# Questions at a helical interface: a minibinder against a DUF721 domain-containing protein

Target, a DUF721 domain-containing protein from the Bacteroidota/Chlorobiota group: MLSGFKSIKEVFENEPKLRGIRSVVKESLAVYDFFIIFPEFKKAVIPQKVEKKRLFLKIENPVWRNELKFKETEIVKKINSHFKTEIIKWIKFIS

Starting binder, an 81-residue minibinder: DEEEEEEEEIEELKELMQLFIKLIRYYKKQVKKTGSPYLKKALKELIEAYKDFMKYVEDLAGGEEFDEEYKEFKKELEKLQ

Folding the sequences together gives this model.
């Protein structure tokens, strides 16, 4: 029984026991939504995971990797704006 | 009105459990497609987070309301074999 439970949003956002769970869900959504945010990257970029506010992007083409590295701040800002919170601070570009 | 509020809270918990399962399916598909060790690690973390969430919800609300979500999660775990 959900005795004393006000709303799932309040519990999910505020419950200390769920802090790690909230983090995993938000990080997973950053990967899940990546091509919604950046449909133009669908053929060139494979998002991998978020860990410690780093988004790991696999980019096999070195020209693409260099180009996106110059756009890192723009990419981070757009992702965080999409989620209305700071999910990532940096991008790790891997091959 | 208390009964109505309780039913809304149960439904919200179900929606969150369904979101977890959707994410797990997505990550399983991406792992199968790419073989990425980073995606495999992310999938593992997501599954463990869901297990912890299920225990929390069971302790909070009891288990019967969520039988379908529990069955669906078990199916996703079995397919990982």
């Amino acid at each position: 029984m959900l005795s004393g439970f006000k709303s799932i949003k309040e519990v999910f956002e505020n419950e200390p026991k769920l802090r790690g769970i909230r983090s995993v869900v938000k990080e997973s959504l950053a990967v899940y939504d990546f091509f919604i945010i950046f449909p133009e990257f669908k053929k060139a970029v494979i998002p991998q995971k978020v860990e410690k506010k780093r988004l790991f992007l696999k980019i096999e083409n070195p020209v693409w990797r260099n180009e996106l590295k110059f756009k890192e701040t723009e990419i981070v800002k757009k992702i965080n704006s999409h989620f209305k919170t700071e999910i990532i601070k940096w991008i790790k570009f891997i091959s | 009105d208390e009964e109505e509020e309780e039913e809304e809270e149960i439904e919200e918990l179900k929606e969150l459990m369904q979101l977890f399962i959707k994410l797990i399916r997505y990550y399983k598909k991406q792992v199968k497609k790419t073989g990425s060790p980073y995606l495999k690690k992310a999938l593992k973390e997501l599954i463990e987070a869901y297990k912890d969430f299920m225990k929390y919800v069971e302790d909070l609300a009891g288990g019967e309301e969520f039988d379908e979500e529990y069955k669906e999660f078990k199916k996703e775990l079995e397919k990982l074999q």

The target site is mostly helical and largely greasy, with Ile8, Phe12, Ile21, Val24, Val25, Leu29, Val31 and Tyr32 among its residues. Charged Lys9, Glu27, Lys49 and Glu51 lie among them, and a strand segment around Pro47 and Gln48 adds exposed backbone. The binder meets this surface with two helices. In the starting model, helix 1 places Leu13, Leu16, Phe20, Leu23, Tyr26 and Tyr27 on the target, while helix 2 contributes Tyr38, Leu39, Ala42, Glu45, Leu46, Ala49, Phe53 and Tyr56.

Structures and outcomes alike are computed; nothing here has been measured at the bench. Each variant is compared with the current lead, the best design so far.

## A42V

Problem: Ala42 sits in binder helix 2. Does a larger greasy side chain help here?

Solution: The Val42 replacement scores far below the current lead, so Ala42 stays. In the lead, Ala42 rests against target Lys49; with valine, the model finds no trustworthy placement for the complex. The added bulk may be too much for a tight spot.

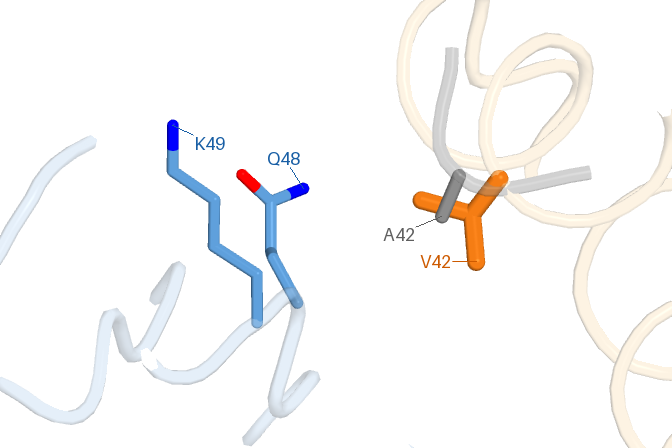
A42V, with the old side chain in gray, the new one in orange and target residues Gln48 and Lys49 in blue. Dashes in these pictures mark polar contacts in a single prediction; the text counts only contacts that most of the models share.

## A49I

Problem: Ala49 lies two turns further along helix 2. What happens when isoleucine takes its place?

Solution: Predicted affinity decreases sharply, and the lead is unchanged. Ala49 touches target Val24, a greasy partner that isoleucine should suit in polarity. Yet the modelled complex loses its reliable arrangement, which suggests that size is the difficulty.

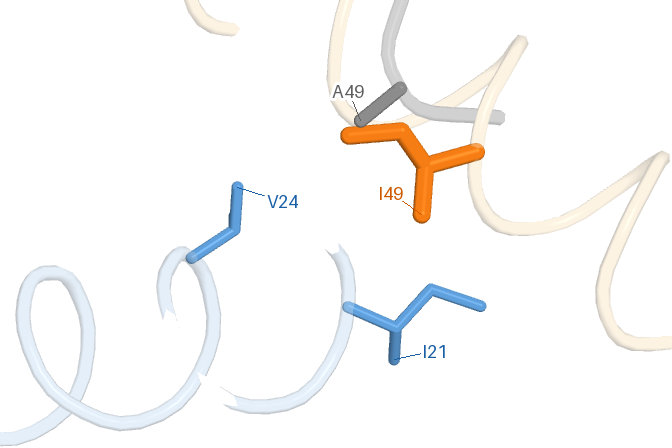
A49I, shown with target residues Ile21 and Val24.

## L39H

Problem: Leu39, near the start of helix 2, is greasy. Is a polar, ring-bearing histidine a better choice?

Solution: The modelled interface improves by a large margin, and His39 is carried forward. Leu39 only leans on target Gln48. His39 keeps that contact and its side chain also hydrogen-bonds to the backbone of target Pro47, which leucine cannot do. Other contacts shift too: binder Glu15 gains a salt bridge with target Lys9, while Tyr27 loses its bond to the backbone of Ser28. The new polar contact is a likely contributor, not a proven cause.

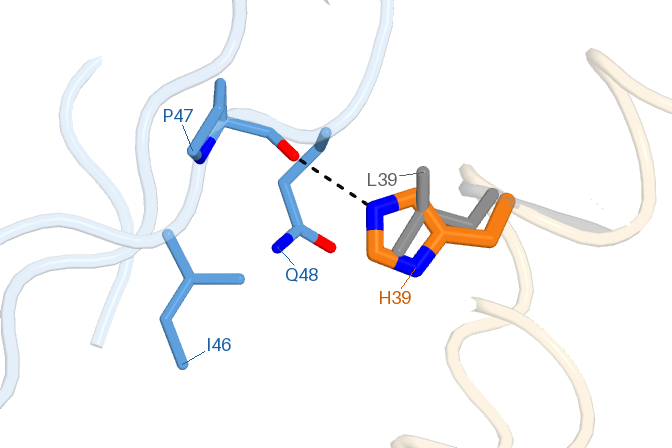
L39H, shown with target residues Ile46, Pro47 and Gln48.

## E9K with Y56W

Problem: One replacement reverses a charge early in helix 1; the other enlarges an aromatic ring late in helix 2. What does the pair do?

Solution: Together they score above the current lead, and both are kept. Glu9 makes only marginal contact with the target, whereas Lys9 of the binder lies against Ile8. Tyr56 meets target Glu15 and Leu18; Trp56 instead covers Ile8, Val11, Phe12 and Leu18. A larger greasy surface fits that patch, but the pair was modelled together, so neither replacement can claim the gain.

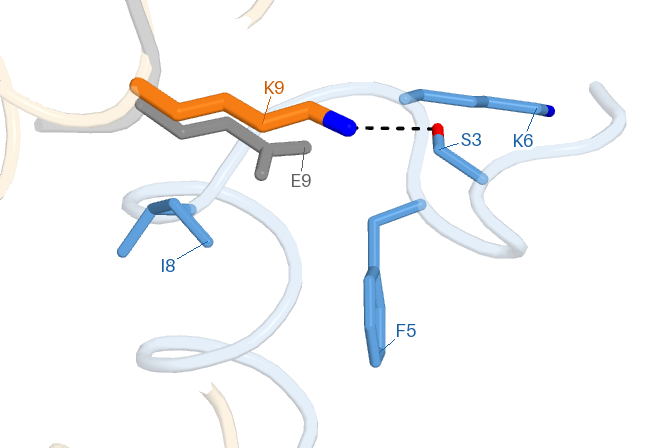
E9K, shown with target residues Ser3, Phe5, Lys6 and Ile8.

## F20W

Problem: Phe20 sits mid-way along helix 1. Can the larger ring of tryptophan do its job?

Solution: This variant is predicted to be strongly deleterious, so Phe20 remains. The contacts do not explain why: Trp20 still touches target Ile21 and Val25, as Phe20 does, and adds Phe12. More listed contacts need not mean a better predicted interface.

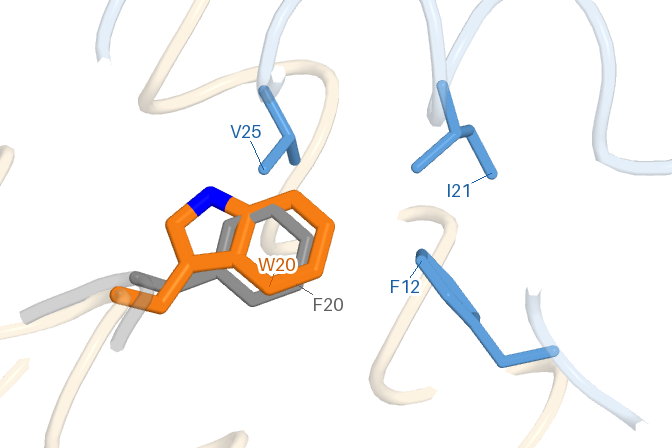
F20W, shown with target residues Phe12, Ile21 and Val25.

## Y27F with Y38L

Problem: Each replacement removes a hydroxyl group, and the second removes an aromatic ring as well. Does the interface notice?

Solution: The pair is predicted to be neutral, and neither is adopted. Phe27 keeps Tyr27's contacts with target Ser28 and Val31. Leu38 keeps Gln48 and Phe56, gives up Ile94 and picks up Lys49. The mostly preserved greasy contacts are consistent with an even result, though one change could mask the other.

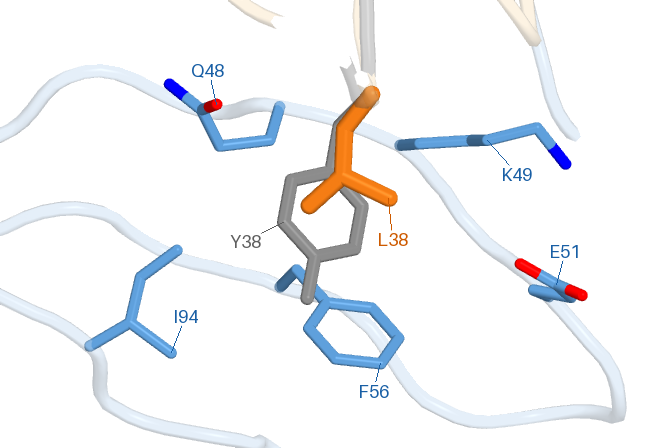
Y38L, shown with target residues Gln48, Lys49, Glu51, Phe56 and Ile94.

## W56V

Problem: Trp56 is now part of the lead. What if this broad ring shrinks to valine?

Solution: The variant scores level with the lead, which keeps Trp56. Val56 loses target Ile8, Val11, Phe12 and Leu18 and touches Glu15 instead. The whole modelled pose also moves, bringing binder Glu6 and Ile10 onto Ile8. Those new contacts may compensate, so tryptophan looks useful but not indispensable.

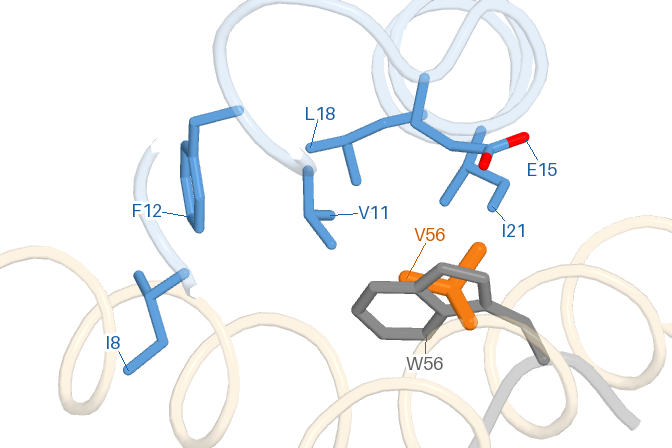
W56V, shown with target residues Ile8, Val11, Phe12, Glu15, Leu18 and Ile21.

## K9Q with Y38L and L43A

Problem: Here a charge disappears at position 9, a ring at 38 and some greasy bulk at 43. Where does the balance fall?

Solution: Predicted affinity barely changes, and the lead stands. Gln9 keeps target Ile8, adds Leu2 and hydrogen-bonds through its side chain to the backbone of Phe5. Leu38 again exchanges Ile94 for Lys49. Position 43 has no steady target contact before or after. Trp56 loses its touch on Ile8, so gains and losses may offset.

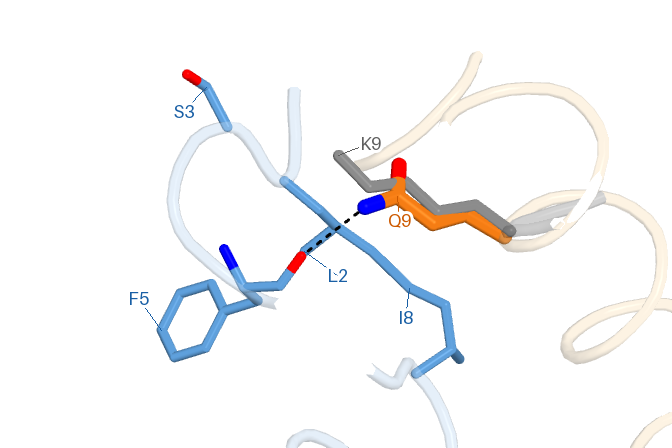
K9Q, shown with target residues Leu2, Ser3, Phe5 and Ile8.

## K9Q with E65P

Problem: The glutamine returns, now beside a proline in the loop after helix 2. Does this setting change the answer?

Solution: It does not; the pair is predicted to be neutral and is not carried forward. Gln9 still lies on target Ile8, and its side chain now bonds to the backbone of Leu2. Residue 65 has no steady contact in either form. Elsewhere Trp56 loses Ile8 and Leu60 loses Phe5, which may cancel the gain.

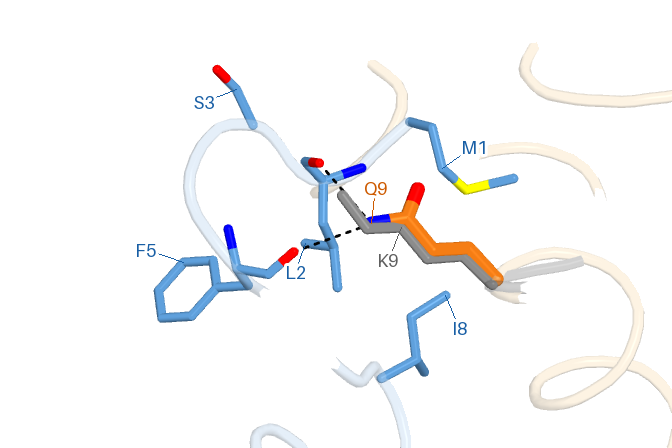
K9Q, shown with target residues Met1, Leu2, Ser3, Phe5 and Ile8.

## L16D

Problem: Leu16 belongs to the target-facing side of helix 1. Can a negative charge sit there?

Solution: The modelled interface deteriorates, and Leu16 stays. Leucine rests on target Phe12; Asp16 holds no steady contact. Nearby, binder Glu12 loses its side-chain bond to the backbone of Ile8. A small charged group is a poor match for a greasy aromatic partner, which probably accounts for much of the drop.

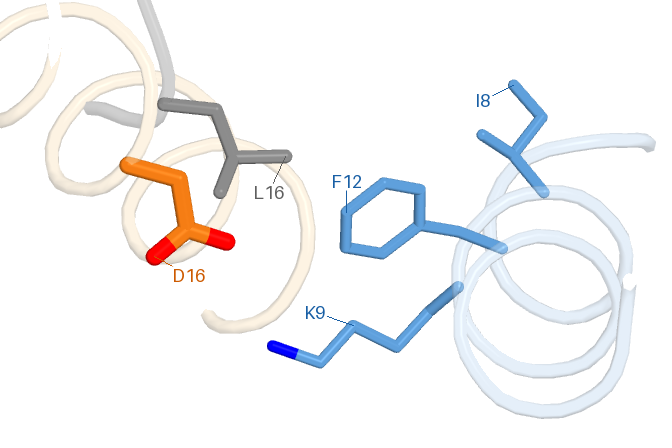
L16D, shown with target residues Ile8, Lys9 and Phe12.

## Y26F with Y38L and D59E

Problem: Two tyrosines lose their hydroxyls, one of them its ring too, and an acid at position 59 grows longer. What is the net effect?

Solution: This variant is on a par with the current lead, so none of the three is adopted. Phe26 keeps both of Tyr26's target partners, Val31 and Tyr32. Leu38 makes its usual exchange of Ile94 for Lys49. Glu59 forms a salt bridge with target Lys17 where Asp59 has no steady contact, yet the total prediction does not rise.

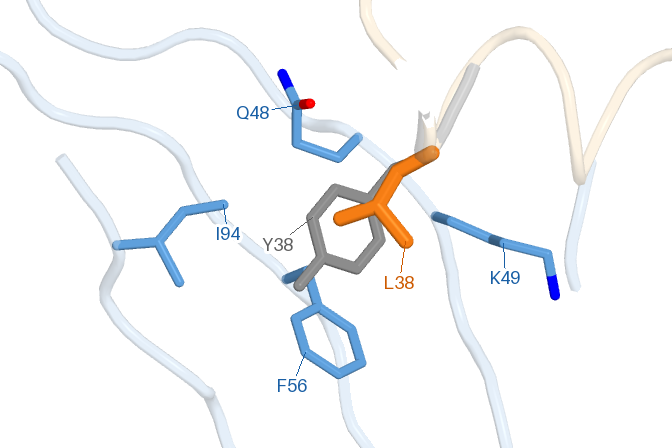
Y38L, shown with target residues Gln48, Lys49, Phe56 and Ile94.

## Y26L

Problem: Position 26 lies late in helix 1. Is a greasy side chain without a ring enough?

Solution: Predicted affinity falls steeply, and Tyr26 is retained. Tyrosine lies on target Val31 and Tyr32; with Leu26 the model cannot place the binder dependably. Since phenylalanine holds up here in the previous combination, the missing ring is a more plausible cause than the missing hydroxyl.

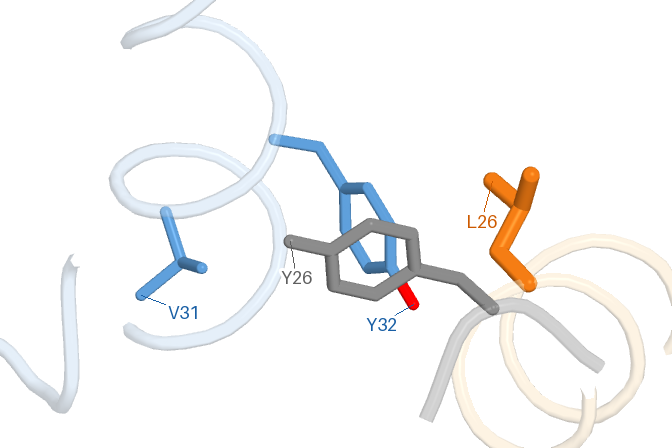
Y26L, shown with target residues Val31 and Tyr32.

## Y26W

Problem: If a ring matters at position 26, does a bigger one do better?

Solution: Tryptophan is predicted to be neutral, and the lead keeps Tyr26. Trp26 holds the same target residues, Val31 and Tyr32, while binder Leu19 loses Val25. An aromatic side chain seems to satisfy this spot without extra size bringing a benefit.

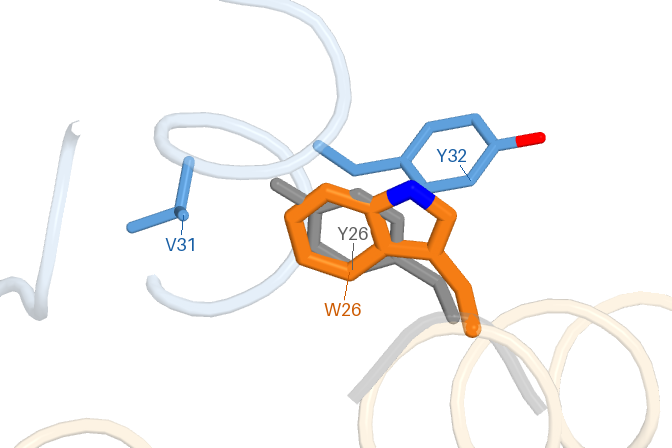
Y26W, shown with target residues Val31 and Tyr32.

## K9Q with Y26F and Y38L

Problem: Three replacements already seen in other company now meet. Do they work together?

Solution: They do: the trio scores above the lead, and all three are carried forward. Gln9 keeps target Ile8, Phe26 keeps Val31 and Tyr32, and Leu38 touches Gln48, Lys49 and Phe56. Binder Leu23 also gains Val25. Less charge and fewer hydroxyls may suit this greasy surface, but the credit belongs to the set.

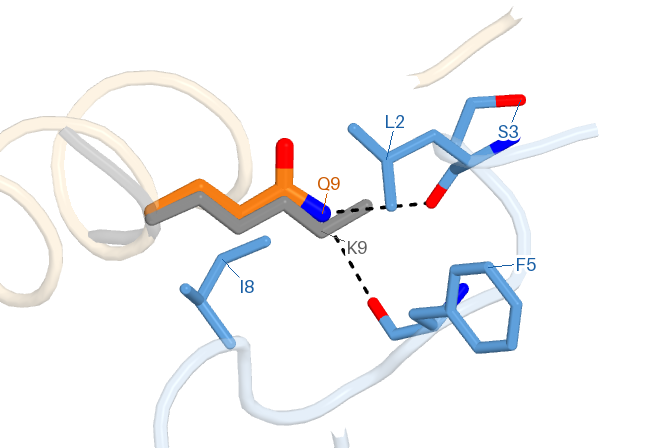
K9Q, shown with target residues Leu2, Ser3, Phe5 and Ile8.

## L23P with E45R

Problem: Proline enters the middle of helix 1, and an acid in helix 2 becomes a base. Can the interface absorb both?

Solution: The pair scores below the lead and is dropped. Pro23 loses target Val25 but keeps Ser28, Leu29 and Tyr32. Arg45 trades the salt bridge with Lys49 for one with Glu27. Proline generally disrupts helices, a reasonable suspect, though the two effects cannot be separated.

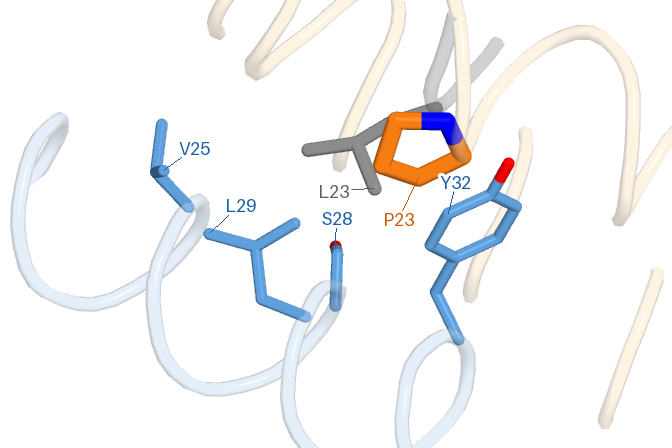
L23P, shown with target residues Val25, Ser28, Leu29 and Tyr32.

## K41E with D59E

Problem: Lys41 of helix 2 switches charge, while Asp59 merely lengthens. Which way does the prediction move?

Solution: It hardly moves, and the lead is unchanged. Lys41 pairs with target Glu51; Glu41 pairs with Lys49 instead but sits near Glu51, a like charge. One attraction replaces another, which fits a neutral outcome. Residue 59 has no steady contact in either form.

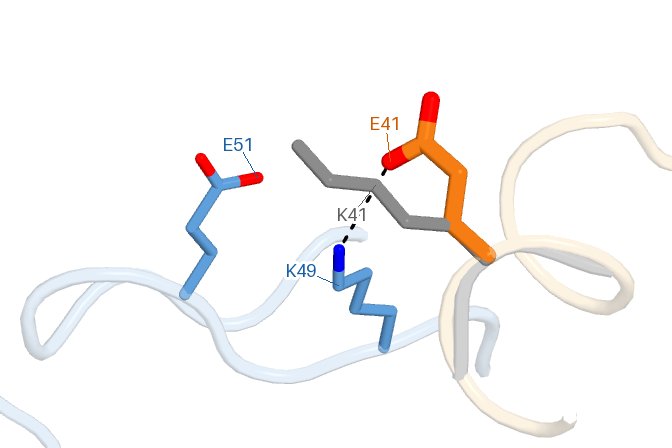
K41E, shown with target residues Lys49 and Glu51.

## K41E

Problem: What does the charge switch do without its companion?

Solution: Alone, it is again predicted to be neutral, and Lys41 stays. The same exchange appears: a salt bridge with target Lys49 in place of one with Glu51. Ala42 loses its contact with Lys49, as it does in the paired variant. With both charges present on the target, either sign finds a partner.

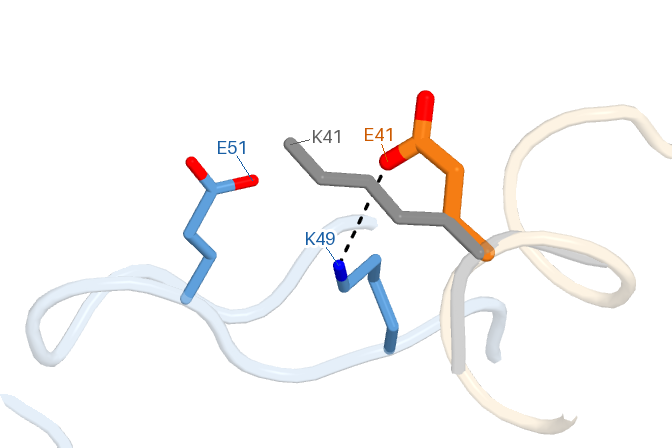
K41E, shown with target residues Lys49 and Glu51.

## The best design

The overall best is the lead formed by K9Q with Y26F and Y38L. Relative to the start it carries E9Q, Y26F, Y38L, L39H and Y56W, and it is predicted to be far better.

Final binder: DEEEEEEEQIEELKELMQLFIKLIRFYKKQVKKTGSPLHKKALKELIEAYKDFMKWVEDLAGGEEFDEEYKEFKKELEKLQ

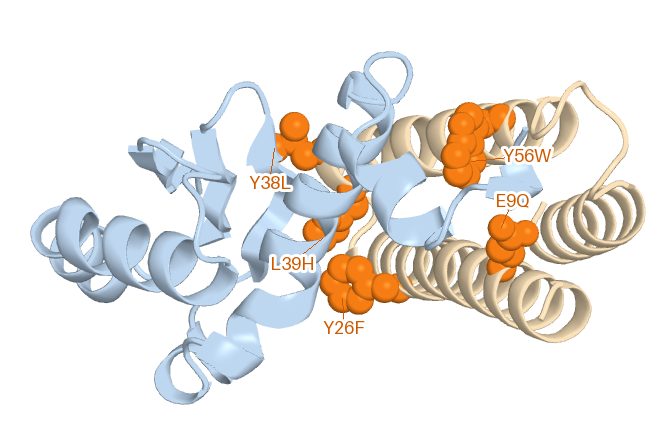
The whole final complex, with the target in pale blue, the binder in pale orange and the side chains that differ from the start as orange spheres.

## What this target wants from a binder

The predictions favor a greasy core on helix 1. Leu16 should stay greasy to meet target Phe12, and Phe20 is preferred over tryptophan for reasons the contacts leave open. Position 26 needs an aromatic ring against Val31 and Tyr32: leucine fails there, while tryptophan matches tyrosine and phenylalanine works in combinations.

On helix 2, positions 42 and 49 favor alanine; the bulkier side chains tried there cost the model its confident placement. His39 is the clearest single gain, pairing a polar side chain with the backbone of Pro47. Leucine at 38 is well tolerated, though never tested alone. Tryptophan at 56 covers a broad greasy patch, yet valine does as well in the model.

Charge calls for local judgment. Position 41 accepts either sign between Lys49 and Glu51, but an acid at 16 is unfavorable. Glutamine at 9 belongs to the best set, without proof of its own share. Proline at 23 with arginine at 45 is best avoided as a pair, since the harm cannot be assigned to either.